Side chains at the interface between a minibinder and an ArnR1-like domain

A phenylalanine near the end of the target's last helix stood out at this site, its ring surrounded by side chains from two binder helices and the loop between them. The target was an ArnR1-like winged helix-turn-helix domain-containing protein from a Dehalococcoidia bacterium, and the binder was an 85-residue minibinder. Nothing was measured in a laboratory: all structures were predicted, and each effect was judged by a computed score for the interface.

Target sequence: MEMTLIGSRRASIDILFDVLTACRGRSLNESAIMAHYSLSNQQLNRDLNFMSACNLVQSDEDGRFGLTSKGELAFDQVSSAYTMLQNFQATSVG

Starting binder sequence: SMSLFELLFDVLENKDLTKDQLEQILAAQIRNFGDPGNGILTMLGSEEDVEKVRKEVENMSTDELREFAKKEAQKYYDIYDKYFN

The predicted pose of the binder on its target:
Amino acid sequence: MEMTLIGSRRASIDILFDVLTACRGRSLNESAIMAHYSLSNQQLNRDLNFMSACNLVQSDEDGRFGLTSKGELAFDQVSSAYTMLQNFQATSVG
Amino acid sequence: SMSLFELLFDVLENKDLTKDQLEQILAAQIRNFGDPGNGILTMLGSEEDVEKVRKEVENMSTDELREFAKKEAQKYYDIYDKYFN
Repeated sequence: MEMTLIGSRRASIDILFDVLTACRGRSLNESAIMAHYSLSNQQLNRDLNFMSACNLVQSDEDGRFGLTSKGELAFDQVSSAYTMLQNFQATSVG
Repeated sequence: SMSLFELLFDVLENKDLTKDQLEQILAAQIRNFGDPGNGILTMLGSEEDVEKVRKEVENMSTDELREFAKKEAQKYYDIYDKYFN
């Protein structure tokens, strides 16, 4: 429908990828994730709820978030998709 | 600078894509987002789902496959948009 809304700002999937990246190989609390990627509290809470429901992240007893095995796979798959799509773009005018 | 969906739709407008490249895009959509037929936003589709779609599209022309891939991408976009907006 309105593709320009997507093209003019970060889509929610890009925020999910940022969270996957932040938590890769380490455990971070919400404040650290927000600061690292300049996420609002509302955006992060929504994304963490979704990712937890999909079993991509889990929290520890100290409230830090890390990737599950499924989350690690999701990171790899999204990364591969970005690389493939960038390679398949027609125009060099970005 | 482009979001994942913006990049996906831009790439699908590339008229020089081969059938093999379009099939790779479809596989990537499933691997990342699962099967959109349930209307539920998921992550990580199975290789079984990928193979099912490969068989479904194996006899399509390149133009038919491009349109199929666009429709599938739109389904993912609509589910994502509804969930996050």

In the starting model, that phenylalanine, target F88, met binder V11, L17, Q21, Q24 and I25. The binder's first two helices also covered target I13, M84 and L85, while a later loop and the fourth helix reached target F50. Each round made one substitution in the best design so far, called the current lead.

Round 1 made N85→Q at the binder's C-terminus, and the variant was level with the starting design by the score. The asparagine had no lasting contact with the target. Glutamine, longer by one methylene group, only grazed target R46, apparently too little to matter, and it was not kept.

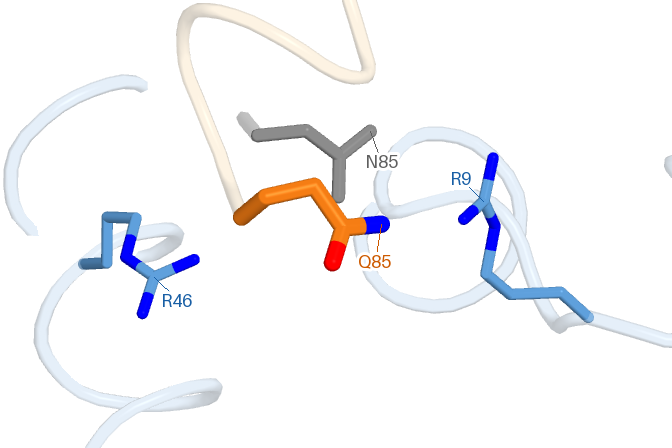
Binder N85→Q with target R9 and R46, showing the old side chain in gray, the new one in orange and the target residues in blue. The close-ups each come from a single predicted structure, whose polar contacts are dashed; a bond that most other predictions lack is treated as absent in the text.

In round 2, D20→E in the binder's second helix left the score essentially unchanged. Neither acidic side chain engaged the target. Elsewhere, binder Y80 lost contact with target L16 at no evident cost. The starting design remained the current lead.

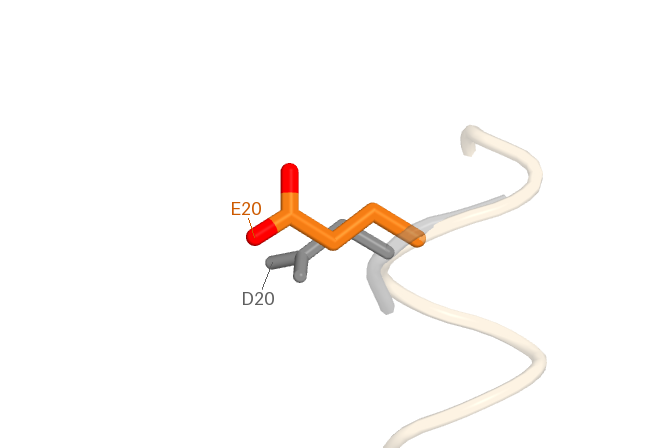
Binder D20→E, with no target residue near enough to be drawn.

Round 3 returned to the binder's terminus with N85→T, which tied with the current lead and was set aside. Threonine, like asparagine, found no regular partner on the target. Neighboring binder F84 lost both its packing and its backbone hydrogen bond with target R46, suggesting that these interactions contributed little.

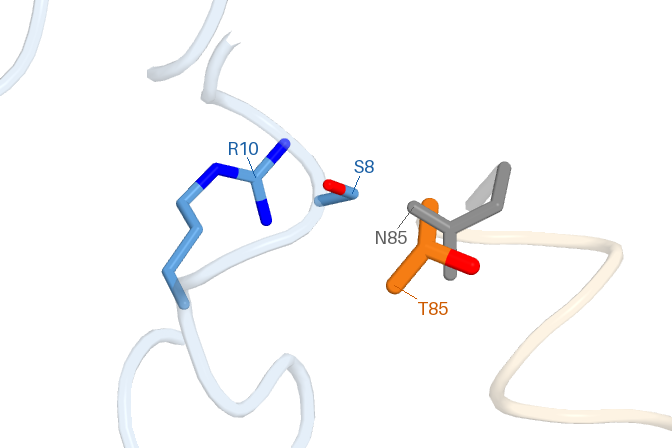
Binder N85→T, shown with target S8 and R10.

S3→E, just ahead of the binder's first helix, was neither superior nor inferior by the score in round 4. Serine had brushed target D14 and Y82. Glutamate lay against D14, bringing two negative charges close together, so repulsion may have offset the added contact. Serine stayed.

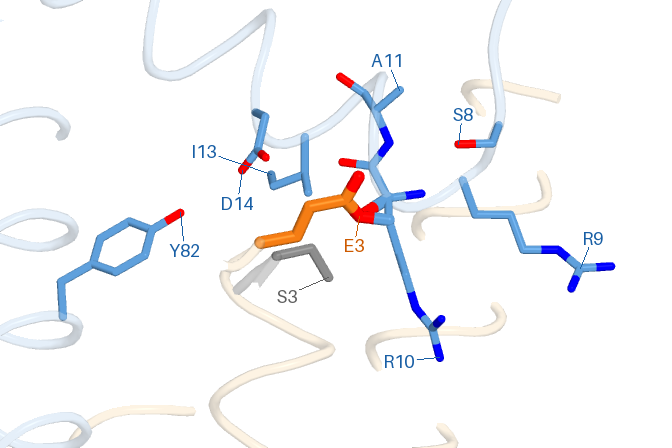
Binder S3→E amid target S8, R9, R10, A11, I13, D14 and Y82.

Round 5 made F84→A in the binder's fourth helix and scored about the same as the current lead. Phenylalanine had rested against target L16, R46 and F50, with a backbone hydrogen bond to R46, whereas alanine only just reached target S12. A residue can look well engaged in a model and still be dispensable for predicted binding. With nothing gained, F84 was retained.

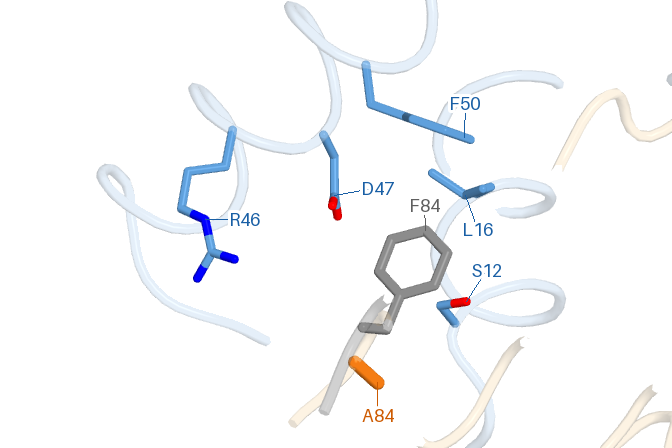
Binder F84→A, shown with target S12, L16, R46, D47 and F50.

Round 6 made Y80→W, one turn earlier in the same helix, and the variant was superior by the score. Tyrosine had lain against target I13 and L16. Tryptophan kept those contacts and added target S12, although binder F84 stopped packing against target R46. The larger indole ring probably covered this mostly nonpolar patch more fully than the phenol had. This variant became the current lead.

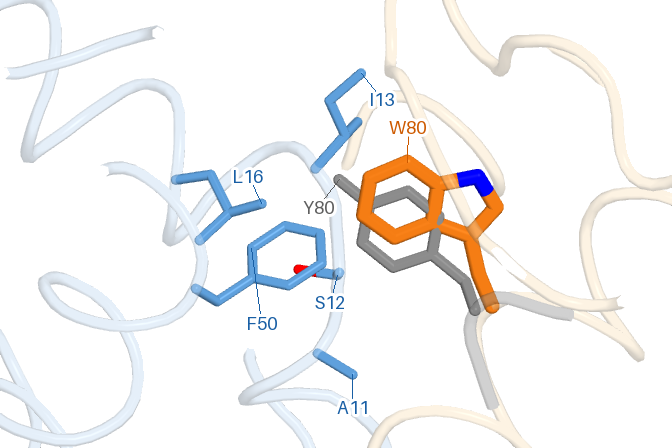
Binder Y80→W beside target A11, S12, I13, L16 and F50.

In round 7, L17→F in the loop joining the binder's first two helices proved inferior by the score. Both side chains contacted target F88, but the surroundings changed: binder L7 lost target Q89, binder V11 lost target L85, and binder N14 lost its hydrogen bond to the F88 backbone. The bulkier ring may have crowded F88 and nudged the first helix away. Leucine was kept.

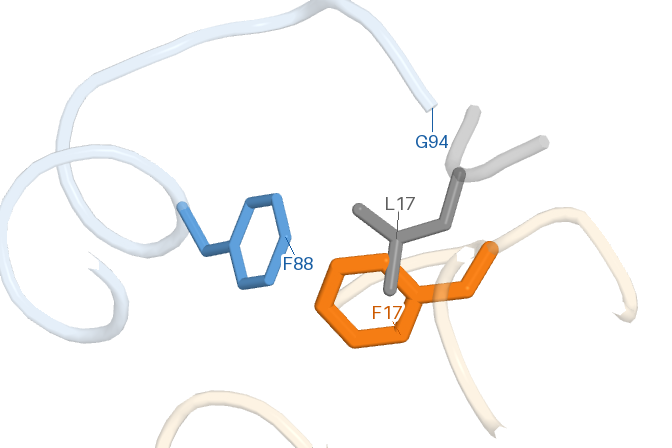
Binder L17→F, shown with target F88 and G94.

D81→A, in the binder's fourth helix, made no appreciable difference to the score in round 8. Aspartate had no consistent target contact, and alanine merely skimmed target L5. The negative charge seemed unimportant here, and the current lead stood.

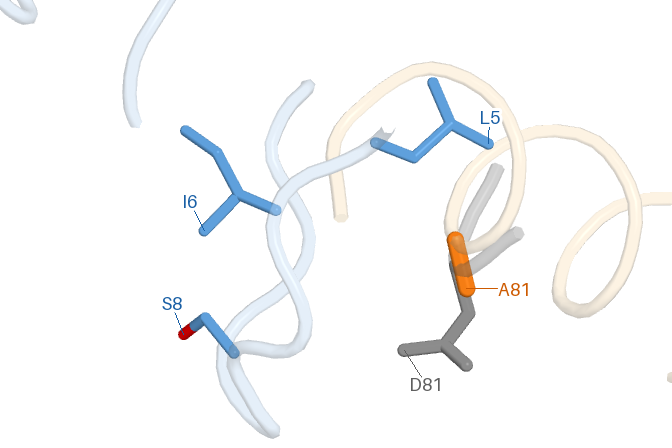
Binder D81→A, shown with target L5, I6 and S8.

Round 9 placed N32→V in the binder's second helix, and by the score the result was superior. Asparagine had sat against target Q77 and V78 and hydrogen-bonded to the V78 backbone. Valine gave up that bond but kept both neighbors. Along the same helix, binder Q24 gained contact with target M84 and binder I25 with target L85, while in the following loop binder M43 lost target L56. A compact nonpolar side chain plausibly let the helices settle together without the cost of stripping water from an amide. V32 joined W80 in the current lead.

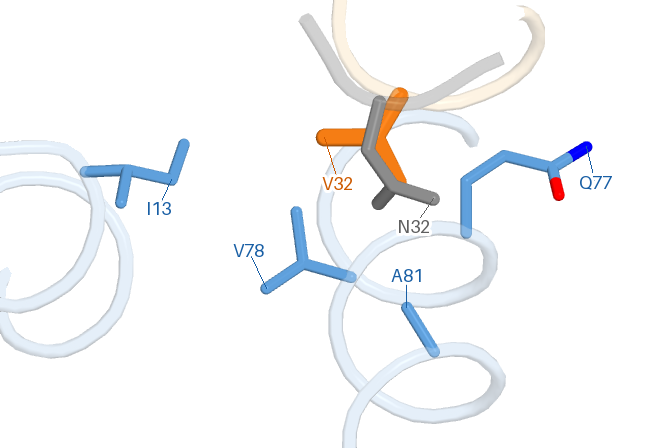
Binder N32→V among target I13, Q77, V78 and A81.

In round 10, binder S3→K scored on a par with the current lead and was not adopted. A positive charge might have been expected to pair with target D14, which serine only brushed. Lysine, however, made just glancing contact with target D14 and Y82, and binder L4 lost its contact with target A81.

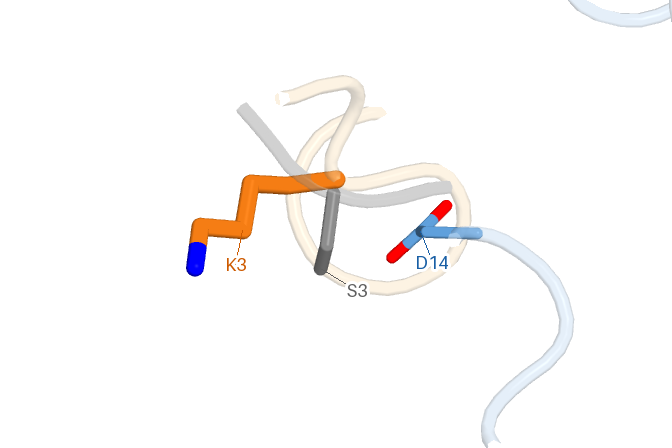
Binder S3→K near target D14.

The score was indifferent to N38→S in round 11. This position lay in the loop after the binder's second helix, and neither side chain held a contact with the target. Exchanging one small polar residue for another there left the current lead in place.

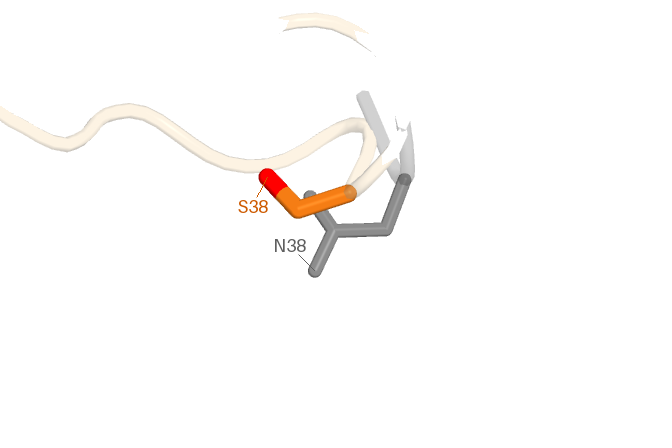
Binder N38→S, with no target residue within drawing distance.

Round 12 tried R31→N in the binder's second helix, with a comparable score. Arginine had leaned on target Q77, and the shorter, uncharged asparagine did too. Neither the length nor the charge of arginine appeared necessary for that contact, but the substitution was not carried forward.

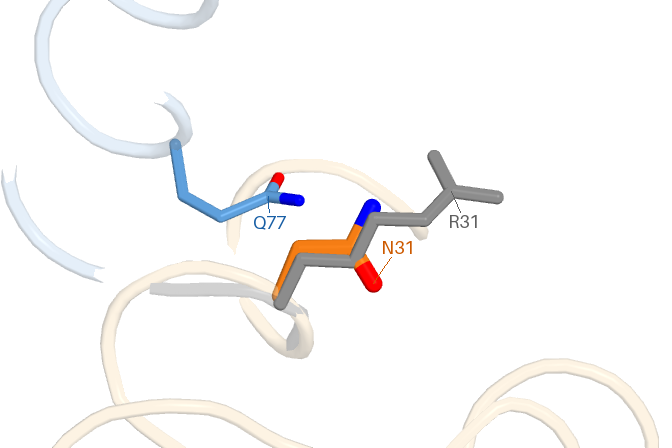
Binder R31→N next to target Q77.

L44→P, in a binder loop, came out even with the current lead in round 13. Leucine had touched target K70, L73, A74 and Q77, and proline kept all but Q77. The loop apparently accommodated the constrained ring, which still offered a nonpolar surface to the target helix. Leucine remained.

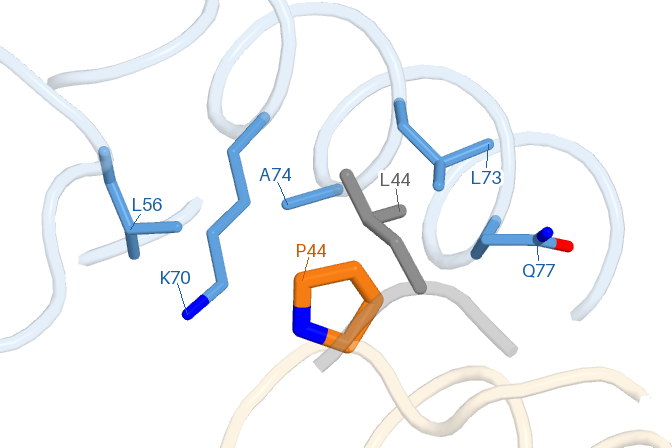
Binder L44→P, shown with target L56, K70, L73, A74 and Q77.

Round 14 made V11→Y in the binder's first helix, giving a design inferior by the score. Valine had nestled among target L85, F88 and Q89. Tyrosine touched the same residues and added hydrogen bonds to the L85 and Q89 backbones and to the Q89 side chain. Meanwhile binder L7 lost its contact with Q89, binder D10 its hydrogen bond to Q89, and binder N14 its hydrogen bond to the F88 backbone. The large ring probably displaced its neighbors, costing more than its own bonds returned. Valine stayed.

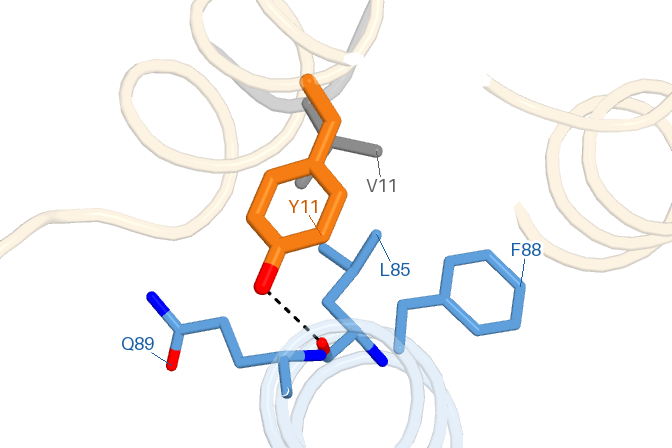
Binder V11→Y with target L85, F88 and Q89, the old binder superimposed on the new pose.

In round 15, binder S3→H left the score about where it was. Unlike serine, histidine lay firmly against target R10 and D14 and hydrogen-bonded to D14. Binder Y77 also gained contact with target R9, while binder L4 lost target A81. Since glutamate, lysine and histidine all matched serine, this position seemed to have little influence, and the current lead was unchanged.

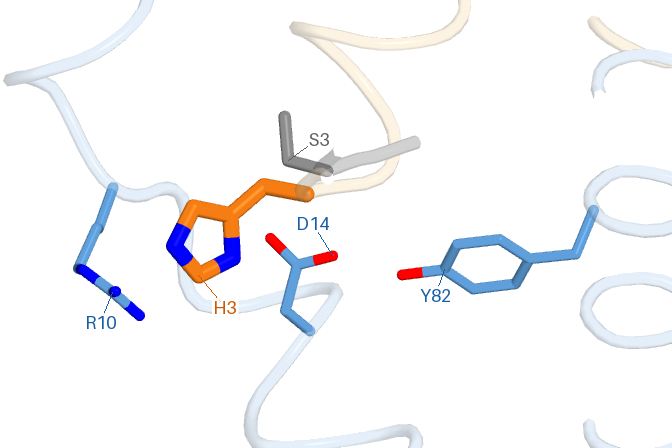
Binder S3→H beside target R10, D14 and Y82.

Q21→F, in the binder's second helix, produced a tie in round 16. Phenylalanine kept glutamine's contact with target F88 and added target M84. Binder N14 traded its hydrogen bond to the F88 backbone for packing against that residue, and binder F84 again lay against target R46. However, binder V11 lost target Q89 and binder Q24 lost target M84. The gains and losses may have canceled, and glutamine was retained.

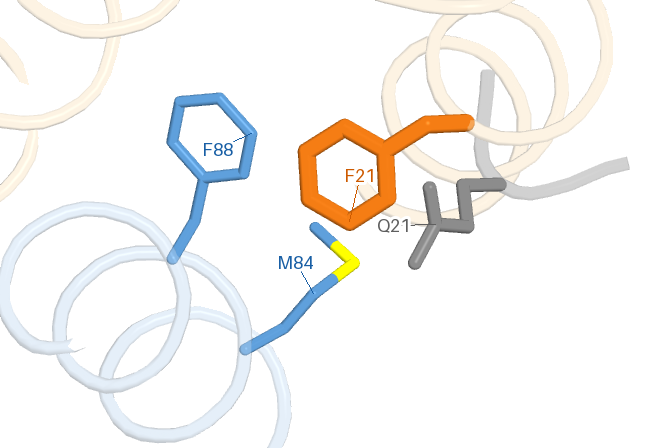
Binder Q21→F, shown with target M84 and F88.

Round 17 made L8→M in the binder's first helix, and the score held steady. Both side chains rested on target L85. Methionine is similar to leucine in size and is also nonpolar, which probably let it fill the same role. The current lead kept leucine.

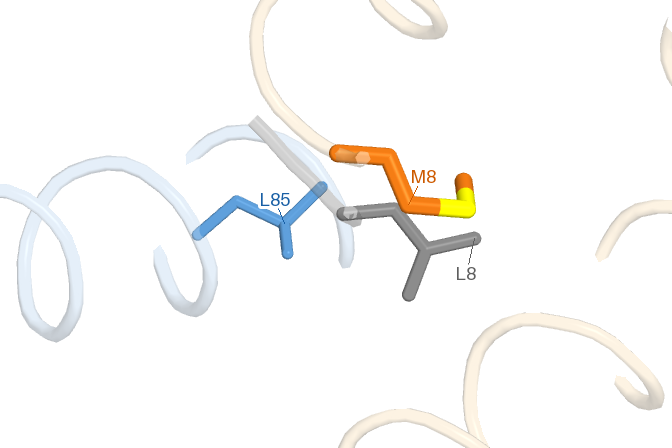
Binder L8→M next to target L85.

In round 18, L41→P in the loop after the binder's second helix was superior by the score. Leucine and proline both lay against target F50, so the contacts did not explain the improvement. Proline restricts the backbone and often sits well against aromatic rings, and either property might have helped. The substitution was carried into the current lead.

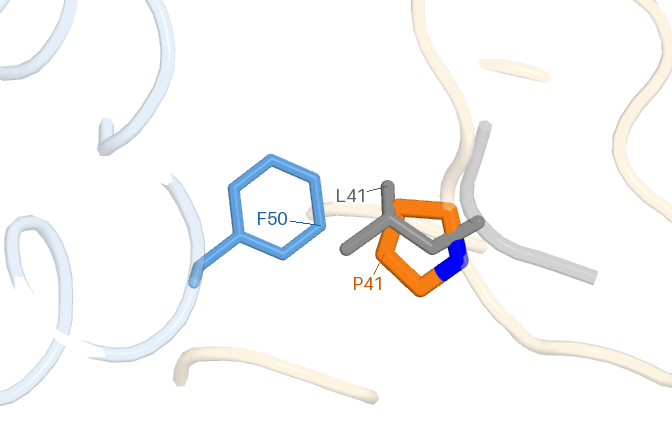
Binder L41→P beside target F50.

Round 19 tried D10→S in the binder's first helix, which was equivalent by the score and was not kept. Aspartate had hydrogen-bonded to target Q89, which serine scarcely reached. Binder N14 lost its contact with target A90 and its hydrogen bond to the target F88 backbone, and met target S92 instead. Neither hydrogen bond therefore seemed essential, and loss of the N14 bond alone was unlikely to explain rounds 7 and 14.

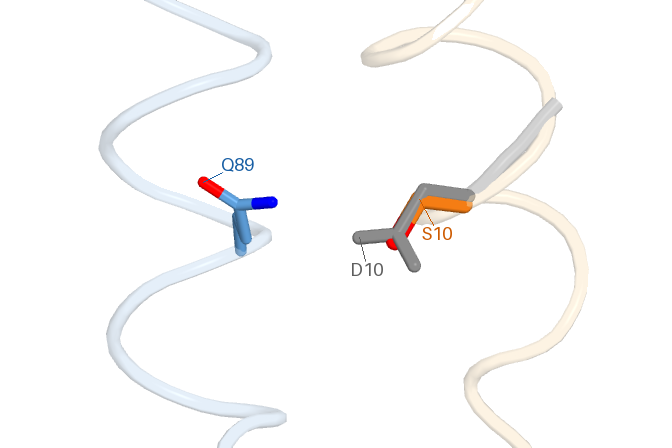
Binder D10→S near target Q89.

The best design overall combined N32→V, L41→P and Y80→W. It was far superior to the starting design by the score, and its interface was predicted with confidence.

Final binder sequence: SMSLFELLFDVLENKDLTKDQLEQILAAQIRVFGDPGNGIPTMLGSEEDVEKVRKEVENMSTDELREFAKKEAQKYYDIWDKYFN

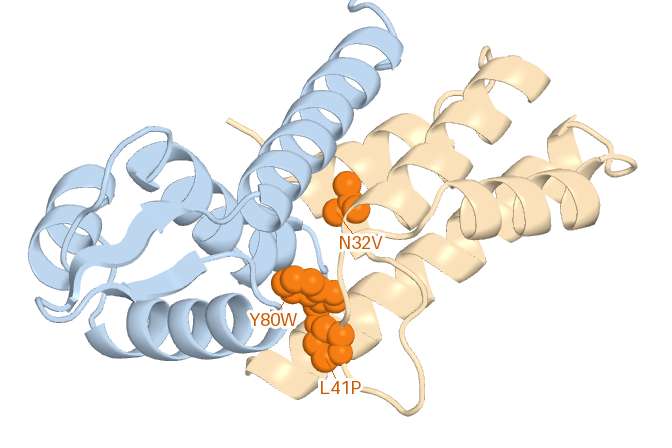
The whole final complex, with the target in pale blue, the binder in pale orange and the side chains that differ from the start as orange spheres.

Taken together, the predictions favored a largely nonpolar binder surface with side chains sized to each part of the target. Along the target's last helix, binder L4, L7, L8, V11, L17, I25 and A28 covered the stretch from target A81 to Q89, and at binder position 32 a compact valine was preferred over asparagine against target Q77 and V78. On the patch formed by target S12, I13, L16 and F50, the predictions favored a broad tryptophan ring at binder position 80 and a proline at position 41. Binder F5, F33 and M43 also contacted this patch, though their importance was not tested.

The substitutions to avoid were large aromatics at binder positions 11 and 17, where valine and leucine appeared to fit better around target F88. That caution was specific to those positions, since binder position 21 accepted phenylalanine against the same ring. Binder positions 8 and 44 tolerated another nonpolar residue, position 84 tolerated losing its ring, and the changes tried at positions 3, 10, 20, 31, 38, 81 and 85 made little difference. For predicted binding to this target, well-fitted nonpolar side chains counted for more than added charges or hydrogen bonds.